The target is an HMA domain-containing protein from Bacteroidota.

Target sequence: METLKFKTNIKCGGCVAAVTPFLNGDEHVENWAVDLESADRVLKVETSHSPQEIQELIKKAGYVAEKIA

Starting nanobody, numbered sequentially along the chain: QVQLQESGGGLVQAGGSLRLSCAASERLDSLLMMGWFRQAPGREREFLAQITIKFDITYYAESVKDRTTISRDNAKNTVYLEMNNLNADDTGIYFCAALDRSYKDSREPYQYWGQGTQVTVSS

Folding the sequences together gives this model.
């Protein structure tokens, strides 16, 4: 279980609400947060998934994530 | 299943400060996010601040971010809202809200809501 960080285009509270059911619906996502104050709209995810699996999950929600750490 | 109870409202002088508390019926670390909203009579509910519990990331509405602080005390299962330099436009009912990992609806911003606490700013 690691914390992964992604640059995203999740720009507002409504966008966070849109991704919520996808992240919360995934049993391998333990915790997550979007830093709406950051320029890159950084998503932090505590997960056992690979970065690629999180990127696909975010794509299904209609957004884009790019791994940064 | 999570109950939220706000306190700390009441009458406040213009130019003064408020400190509201929101006690949760569950441990804070079982929650993803908590936030504060307010509603003045005849107006829509307004977002003020939020905090993500695991990562301690805060976010504030632009209109209030220069005078507002959200914080927490895990030992008391409580989140706080402090706001300084109050004016008449800050009068309203202040609501605490939260969500956890069970929340899968995107139509409302938060899953659990308190009943609210009245704040009235007098001159």
């Amino acid at each position: 279980m690691e914390t992964l960080k992604f640059k995203t285009n999740i720009k507002c509270g409504g966008c966070v609400a849109a991704v919520t059911p996808f992240l919360n619906g995934d049993e391998h996502v333990e915790n997550w947060a979007v830093d709406l104050e950051s320029a890159d709209r950084v998503l932090k995810v505590e997960t056992s998934h690979s970065p690629q699996e999180i990127q696909e999950l975010i794509k299904k929600a209609g957004y884009v994530a790019e791994k940064i750490a | 299943q999570v109950q939220l109870q706000e306190s700390g409202g009441g009458l406040v002088q213009a130019g003064g400060s408020l400190r509201l508390s929101c006690a949760a019926s569950e441990r804070l670390d079982s929650l993803l996010m908590m936030g504060w909203f307010r509603q003045a009579p005849g107006r829509e509910r307004e977002f003020l601040a939020q905090i993500t519990i695991k990562f301690d990331i805060t976010y504030y509405a632009e209109s209030v971010k220069d005078r507002t602080t959200i914080s927490r005390d895990n030992a008391k299962n409580t989140v706080y809202l402090e706001m300084n330099n109050l004016n008449a436009d800050d009068t309203g009912i202040y609501f605490c809200a939260a969500l956890d990992r069970s929340y899968k609806d995107s139509r409302e911003p938060y899953q659990y809501w308190g009943q609210g606490t009245q704040v009235t700013v007098s001159s």

All structures and outcomes here come from computer prediction, and none was measured in an experiment.

## Candidate 1: K54R and F55Y

With these CDR2 mutations, computed binding goes down sharply. In the starting template, Lys54 forms a salt bridge with target Glu46 and rests against Asn31, while Phe55 lies across the target's strands at Thr3, Asn31, Trp32, Ala33 and Lys44. Arginine keeps the charge and tyrosine the ring, but both are bigger and may fit poorly. No reliable pose emerges to show which matters.

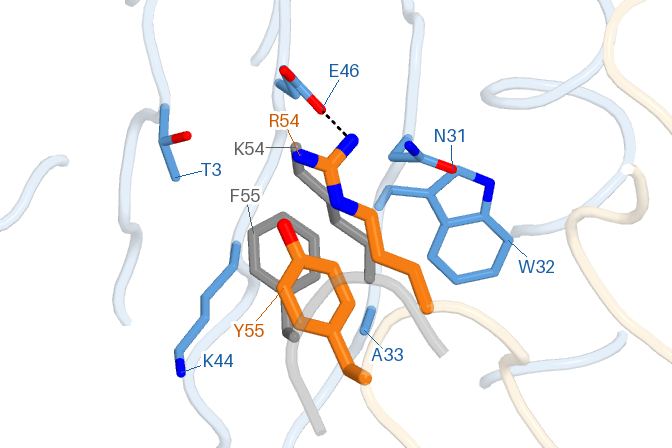
K54R and F55Y, with old side chains gray, new ones orange, and target residues including Asn31, Trp32 and Glu46 blue. These views use one predicted model apiece and draw its polar contacts as dashes; the text goes by what most predictions agree on, which may be fewer bonds.

## Candidate 2: F55I and D100S

This pair causes a large drop in computed binding, leaving the pose uncertain. Isoleucine is hydrophobic but lacks the flat face Phe55 presents to the target. The binder's Asp100 bonds to target Asn24 through its backbone, which serine could also do, although the acidic side chain may help shape CDR3. Either mutation could be responsible.

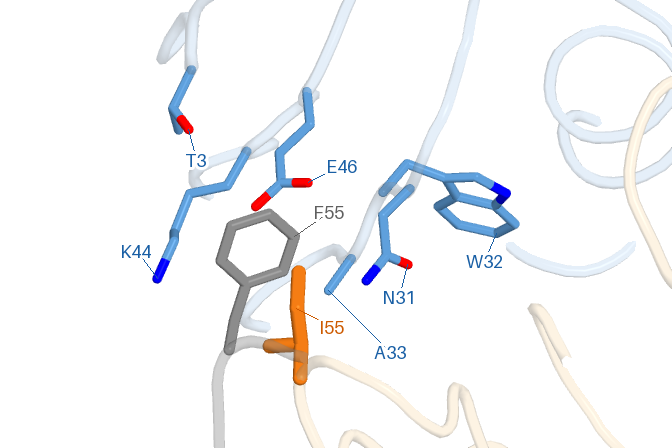
F55I beside target Thr3, Asn31, Trp32, Ala33 and Lys44.

## Candidate 3: Y59H

Computed binding goes up with Y59H. The binder's Tyr59 packs against the target loop at Leu36 and Glu37. Histidine keeps the Leu36 contact and hydrogen-bonds to Glu37, so the smaller, polar ring seems to suit a hydrophobic residue next to an acid. This becomes the template.

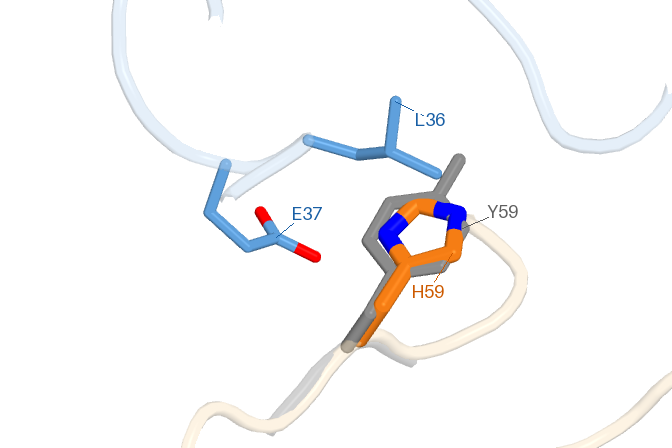
Y59H with target Leu36 and Glu37.

## Candidate 4: L32M and S106Y

Together these send computed binding far down, and the model cannot place the binder with confidence. The template's Leu32, in CDR1, sits against target Asn31 and Trp32, and its Ser106 against target Pro21. Flexible methionine may fit less snugly, or tyrosine may crowd the helix.

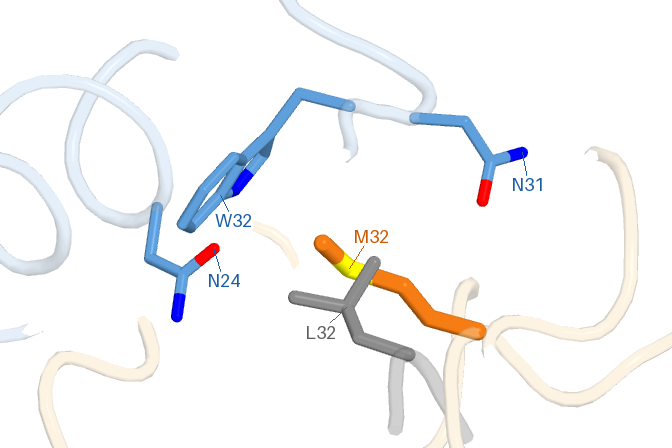
L32M near target Asn24, Asn31 and Trp32.

## Candidate 5: F55T and R101S

Computed binding falls steeply when both side chains shrink. The binder's Arg101 hydrogen-bonds to the target backbone at Asn24, Asp26, Val29 and Glu30, and also engages the Asn24 side chain. Serine is too short to span that network, and threonine cannot cover what Phe55 does. With no trustworthy pose, the two effects cannot be separated.

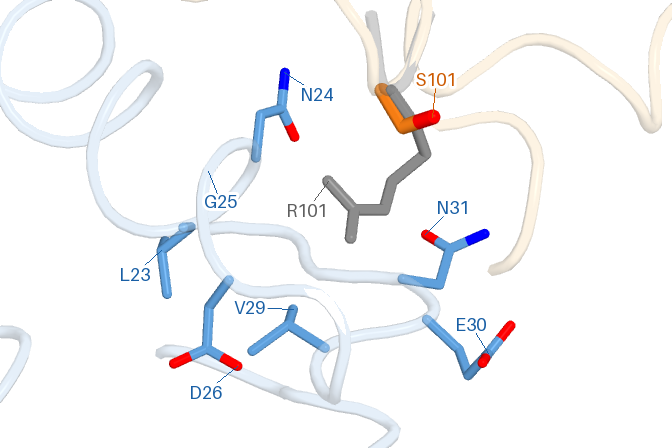
R101S laid onto the template's pose, near target Asn24, Asp26, Val29 and Glu30.

## Candidate 6: K104M

K104M leaves computed binding about level. Like the lysine, methionine lies along the target helix at Pro21, Asn24 and Gly25, suggesting that the long chain matters more than the charge. The template keeps Lys104.

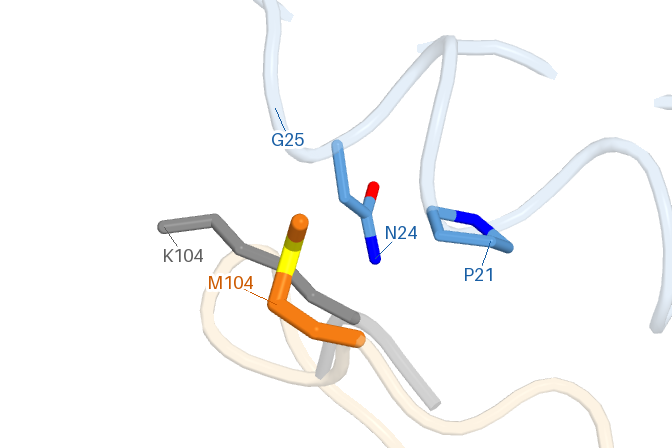
K104M against target Pro21, Asn24 and Gly25.

## Candidate 7: T52A and D105Q

These mutations raise computed binding. The binder's Thr52 packs against target Ala33, which the new alanine only grazes. Asp105 skims target Ala17, and glutamine brushes Thr20 and Pro21 as well. Such faint contacts do not explain the gain or single out either mutation. Both enter the template.

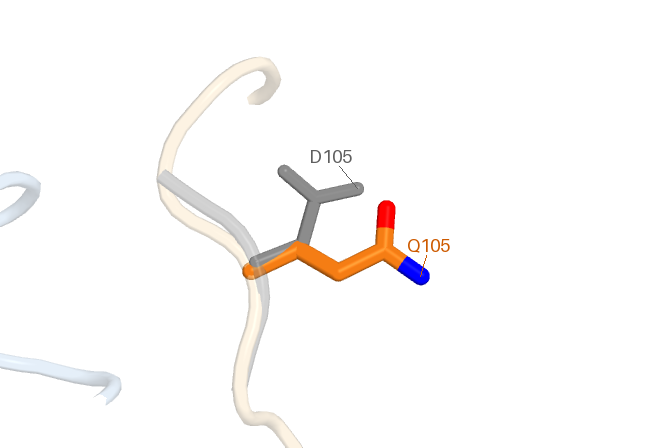
D105Q, with no target residue close enough to be drawn.

## Candidate 8: F55I and K104T

Here computed binding goes down by a wide margin, with no dependable pose. The binder again loses its Phe55 ring, and short, branched threonine probably cannot follow the target helix as Lys104 does. F55I has now accompanied large drops with different partners, which is suggestive without isolating it.

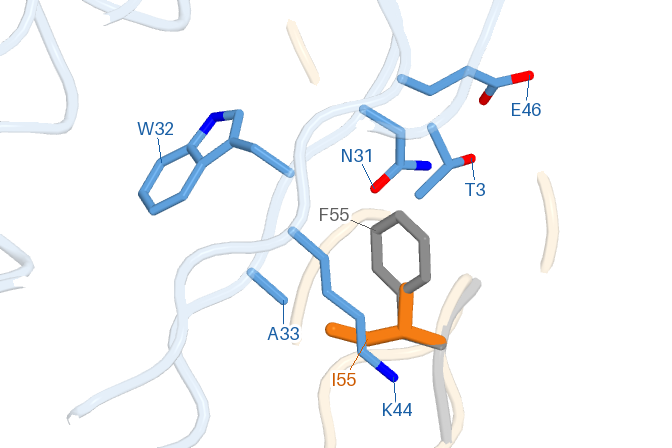
F55I laid onto the template's pose, by target Thr3, Asn31, Trp32, Ala33 and Lys44.

## Candidate 9: R101Y

R101Y alone brings computed binding down heavily. Arginine can donate hydrogen bonds to several backbone carbonyls where the target helix runs into a loop, which a rigid ring with one hydroxyl cannot reproduce. The pose is unresolved, but losing that network is a likely cause, here and with R101S.

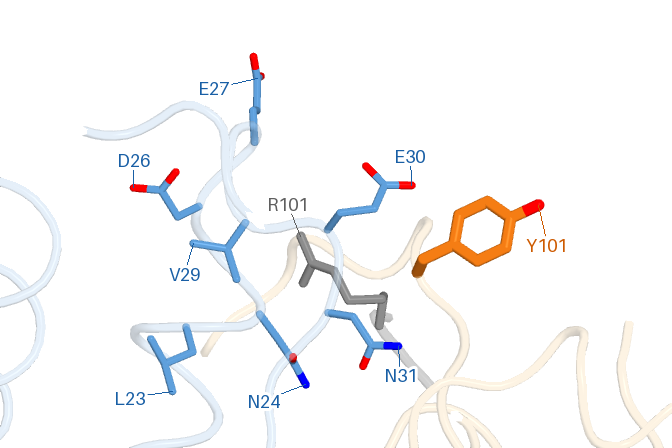
R101Y near target Asn24, Asp26, Val29 and Glu30.

## Candidate 10: F55Y

Adding just a hydroxyl with F55Y lowers computed binding greatly. The ring still meets target Thr3, Trp32, Ala33 and Lys44 but loses Asn31, and the salt bridge from binder Lys65 to target Glu37 disappears. The site seems to need a closely fitted, nonpolar ring. This mutation could account for candidate 1 without any contribution from K54R.

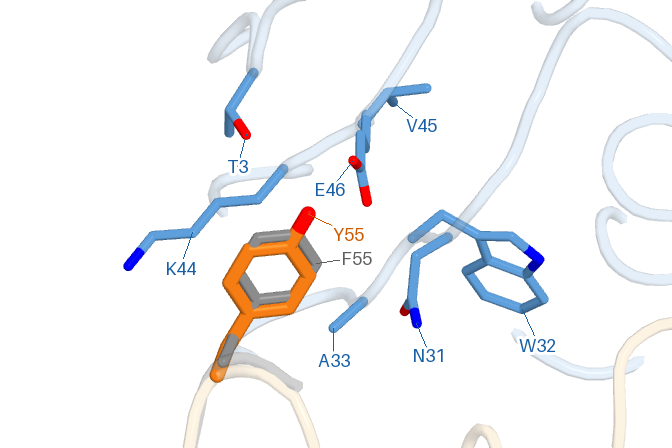
F55Y among target Thr3, Asn31, Trp32, Ala33 and Lys44.

## Candidate 11: L32V and K104L

The result of this pair is far weaker computed binding, in a shifted pose. Val32 loses target Trp32 and only skims Glu30 and Asn31, while Leu104 leaves the helix for target Glu27. Binder Ile57 picks up target Ala33, but hydrogen bonds from binder His59 and Tyr60 to Glu37, and from Asp100 to Asn24, are lost. Either shorter side chain might unseat the binder.

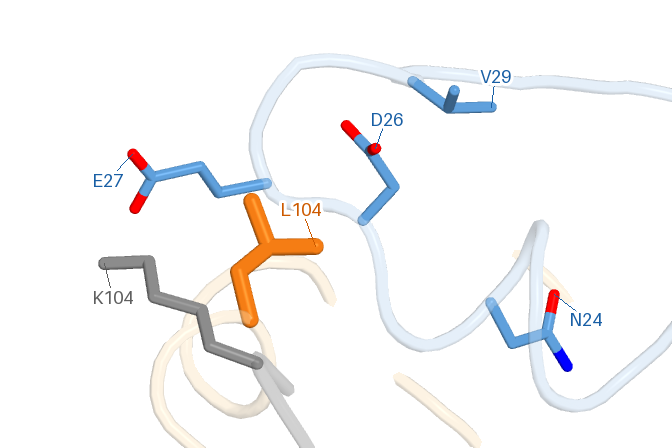
K104L near target Asn24, Asp26, Glu27 and Val29, with the old binder laid onto the new pose.

## Candidate 12: K54A and K104G

Removing both lysines makes computed binding plunge, and no convincing pose remains. Alanine cannot form a salt bridge with target Glu46. Glycine offers no side chain to the target helix and may loosen CDR3. Both are plausible causes.

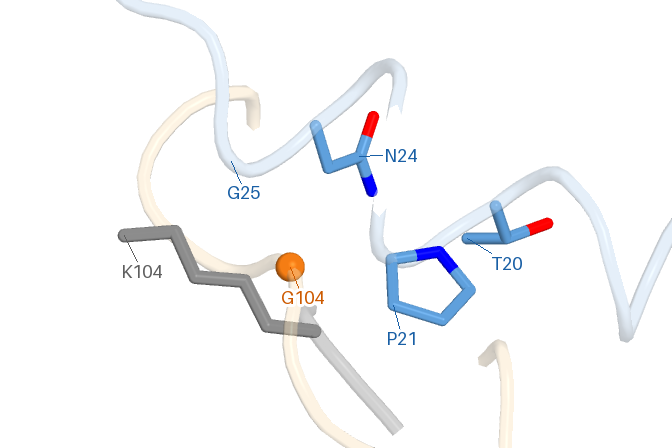
K104G beside target Thr20, Pro21, Asn24 and Gly25.

## Candidate 13: L32T

On its own, L32T takes computed binding a long way down. Threonine keeps target Asn31 but loses Trp32, and the pose moves. Binder Met33, Phe47 and Gln50 find target Trp32, Ala17 and Thr20, respectively, while Ile57 loses target Lys44 and His59 loses Leu36 and Glu37. Leucine's shape and hydrophobicity appear to hold the binder in register, consistent with the methionine and valine candidates.

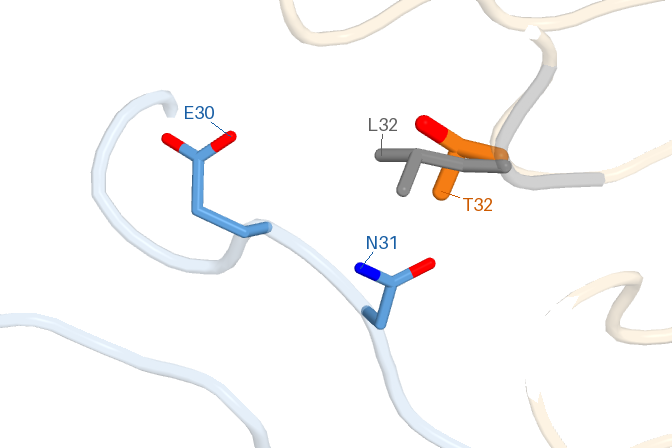
L32T near target Glu30 and Asn31, with the old binder laid onto the new pose.

## Candidate 14: Y103M and K104T

Computed binding goes down markedly with these CDR3 neighbors changed, and the placement is unreliable. The binder's Tyr103 bonds to target Asn24 through its backbone, so any harm from methionine may come through loop shape. Threonine may again be too short to cover target Pro21 and Gly25. Neither mutation is tested alone.

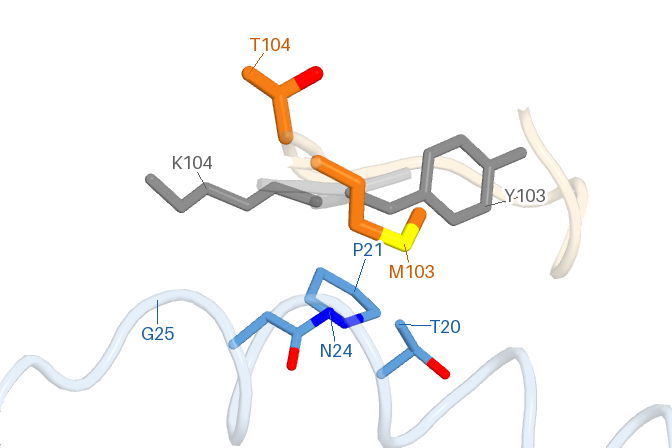
Y103M and K104T laid onto the template's pose, near target Thr20, Pro21, Asn24 and Gly25.

## Candidate 15: K104M and P109L

With this combination, computed binding goes up. Met104 preserves the contacts with target Pro21, Asn24 and Gly25. Pro109 has no consistent target contact, whereas leucine reaches the hydrophobic Val16 and Ala17 on the target helix. Since K104M alone was neutral on an earlier template, P109L probably supplies the gain. The template takes both.

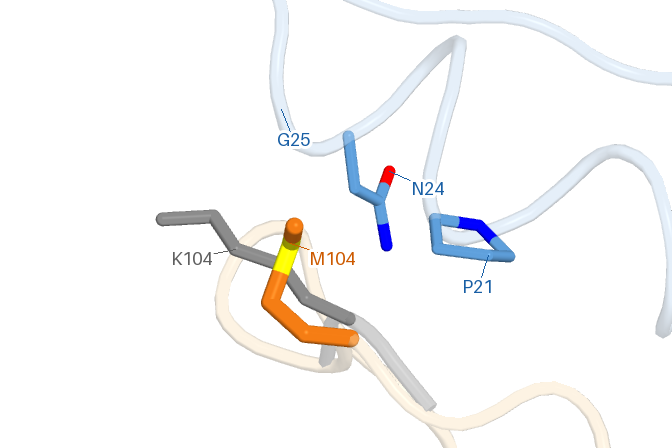
K104M alongside target Pro21, Asn24 and Gly25.

## Candidate 16: L32P and L109Y

Replacing both leucines cuts computed binding drastically and leaves no credible pose. Proline constrains the CDR1 backbone and probably cannot reach target Trp32, while tyrosine may be too bulky beside target Val16 and Ala17. Their separate effects are unknown.

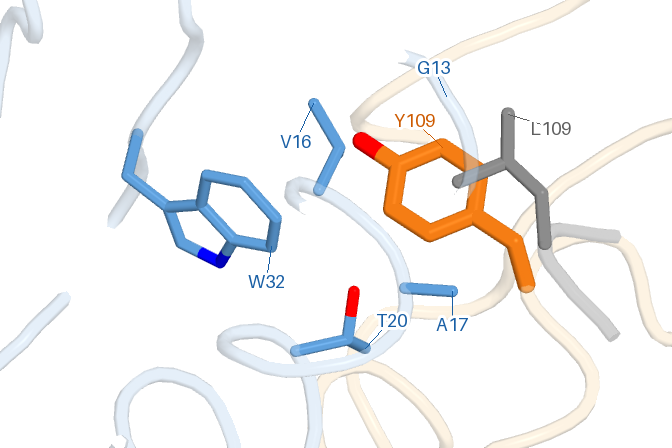
L109Y laid onto the template's pose, near target Gly13, Val16, Ala17, Thr20 and Trp32.

## The resulting design

Candidate 15 is the best overall, carrying T52A, Y59H, K104M, D105Q and P109L. Its computed binding is far above the starting design's, and its interface is confidently predicted.

Final sequence: QVQLQESGGGLVQAGGSLRLSCAASERLDSLLMMGWFRQAPGREREFLAQIAIKFDITHYAESVKDRTTISRDNAKNTVYLEMNNLNADDTGIYFCAALDRSYMQSRELYQYWGQGTQVTVSS

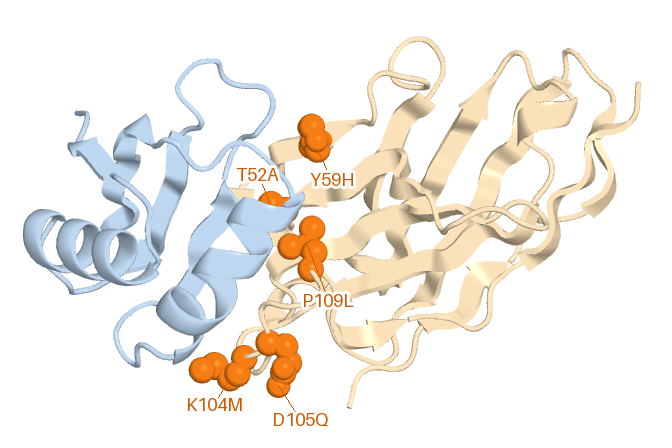
The final complex, with the target pale blue, the binder pale orange, and side chains that differ from the start as orange spheres.

## What this target wants

The predictions favor keeping three binder anchors: Leu32 against target Asn31 and Trp32, Phe55 across the target's strands, and Arg101 bonding to the backbone around target Asn24. Every candidate that replaces one has much lower computed binding. Binder Lys54 pairs with target Glu46, and the backbones of Asp100 and Tyr103 hold target Asn24, though these positions are never changed alone.

Around that core, the predictions favor histidine at binder position 59 for target Glu37, which binder Tyr60 and Lys65 also engage. Position 104 suits a long, unbranched lysine or methionine, and 109 a leucine facing target Val16 and Ala17. Ala52 and Gln105 are favored as a pair, for unclear reasons.

The clearest things to avoid are a small polar residue at binder position 32, a hydroxyl on the ring at 55, and an aromatic in place of Arg101. Shortening 104 or enlarging 109 also looks unfavorable, although that evidence comes only from paired mutations.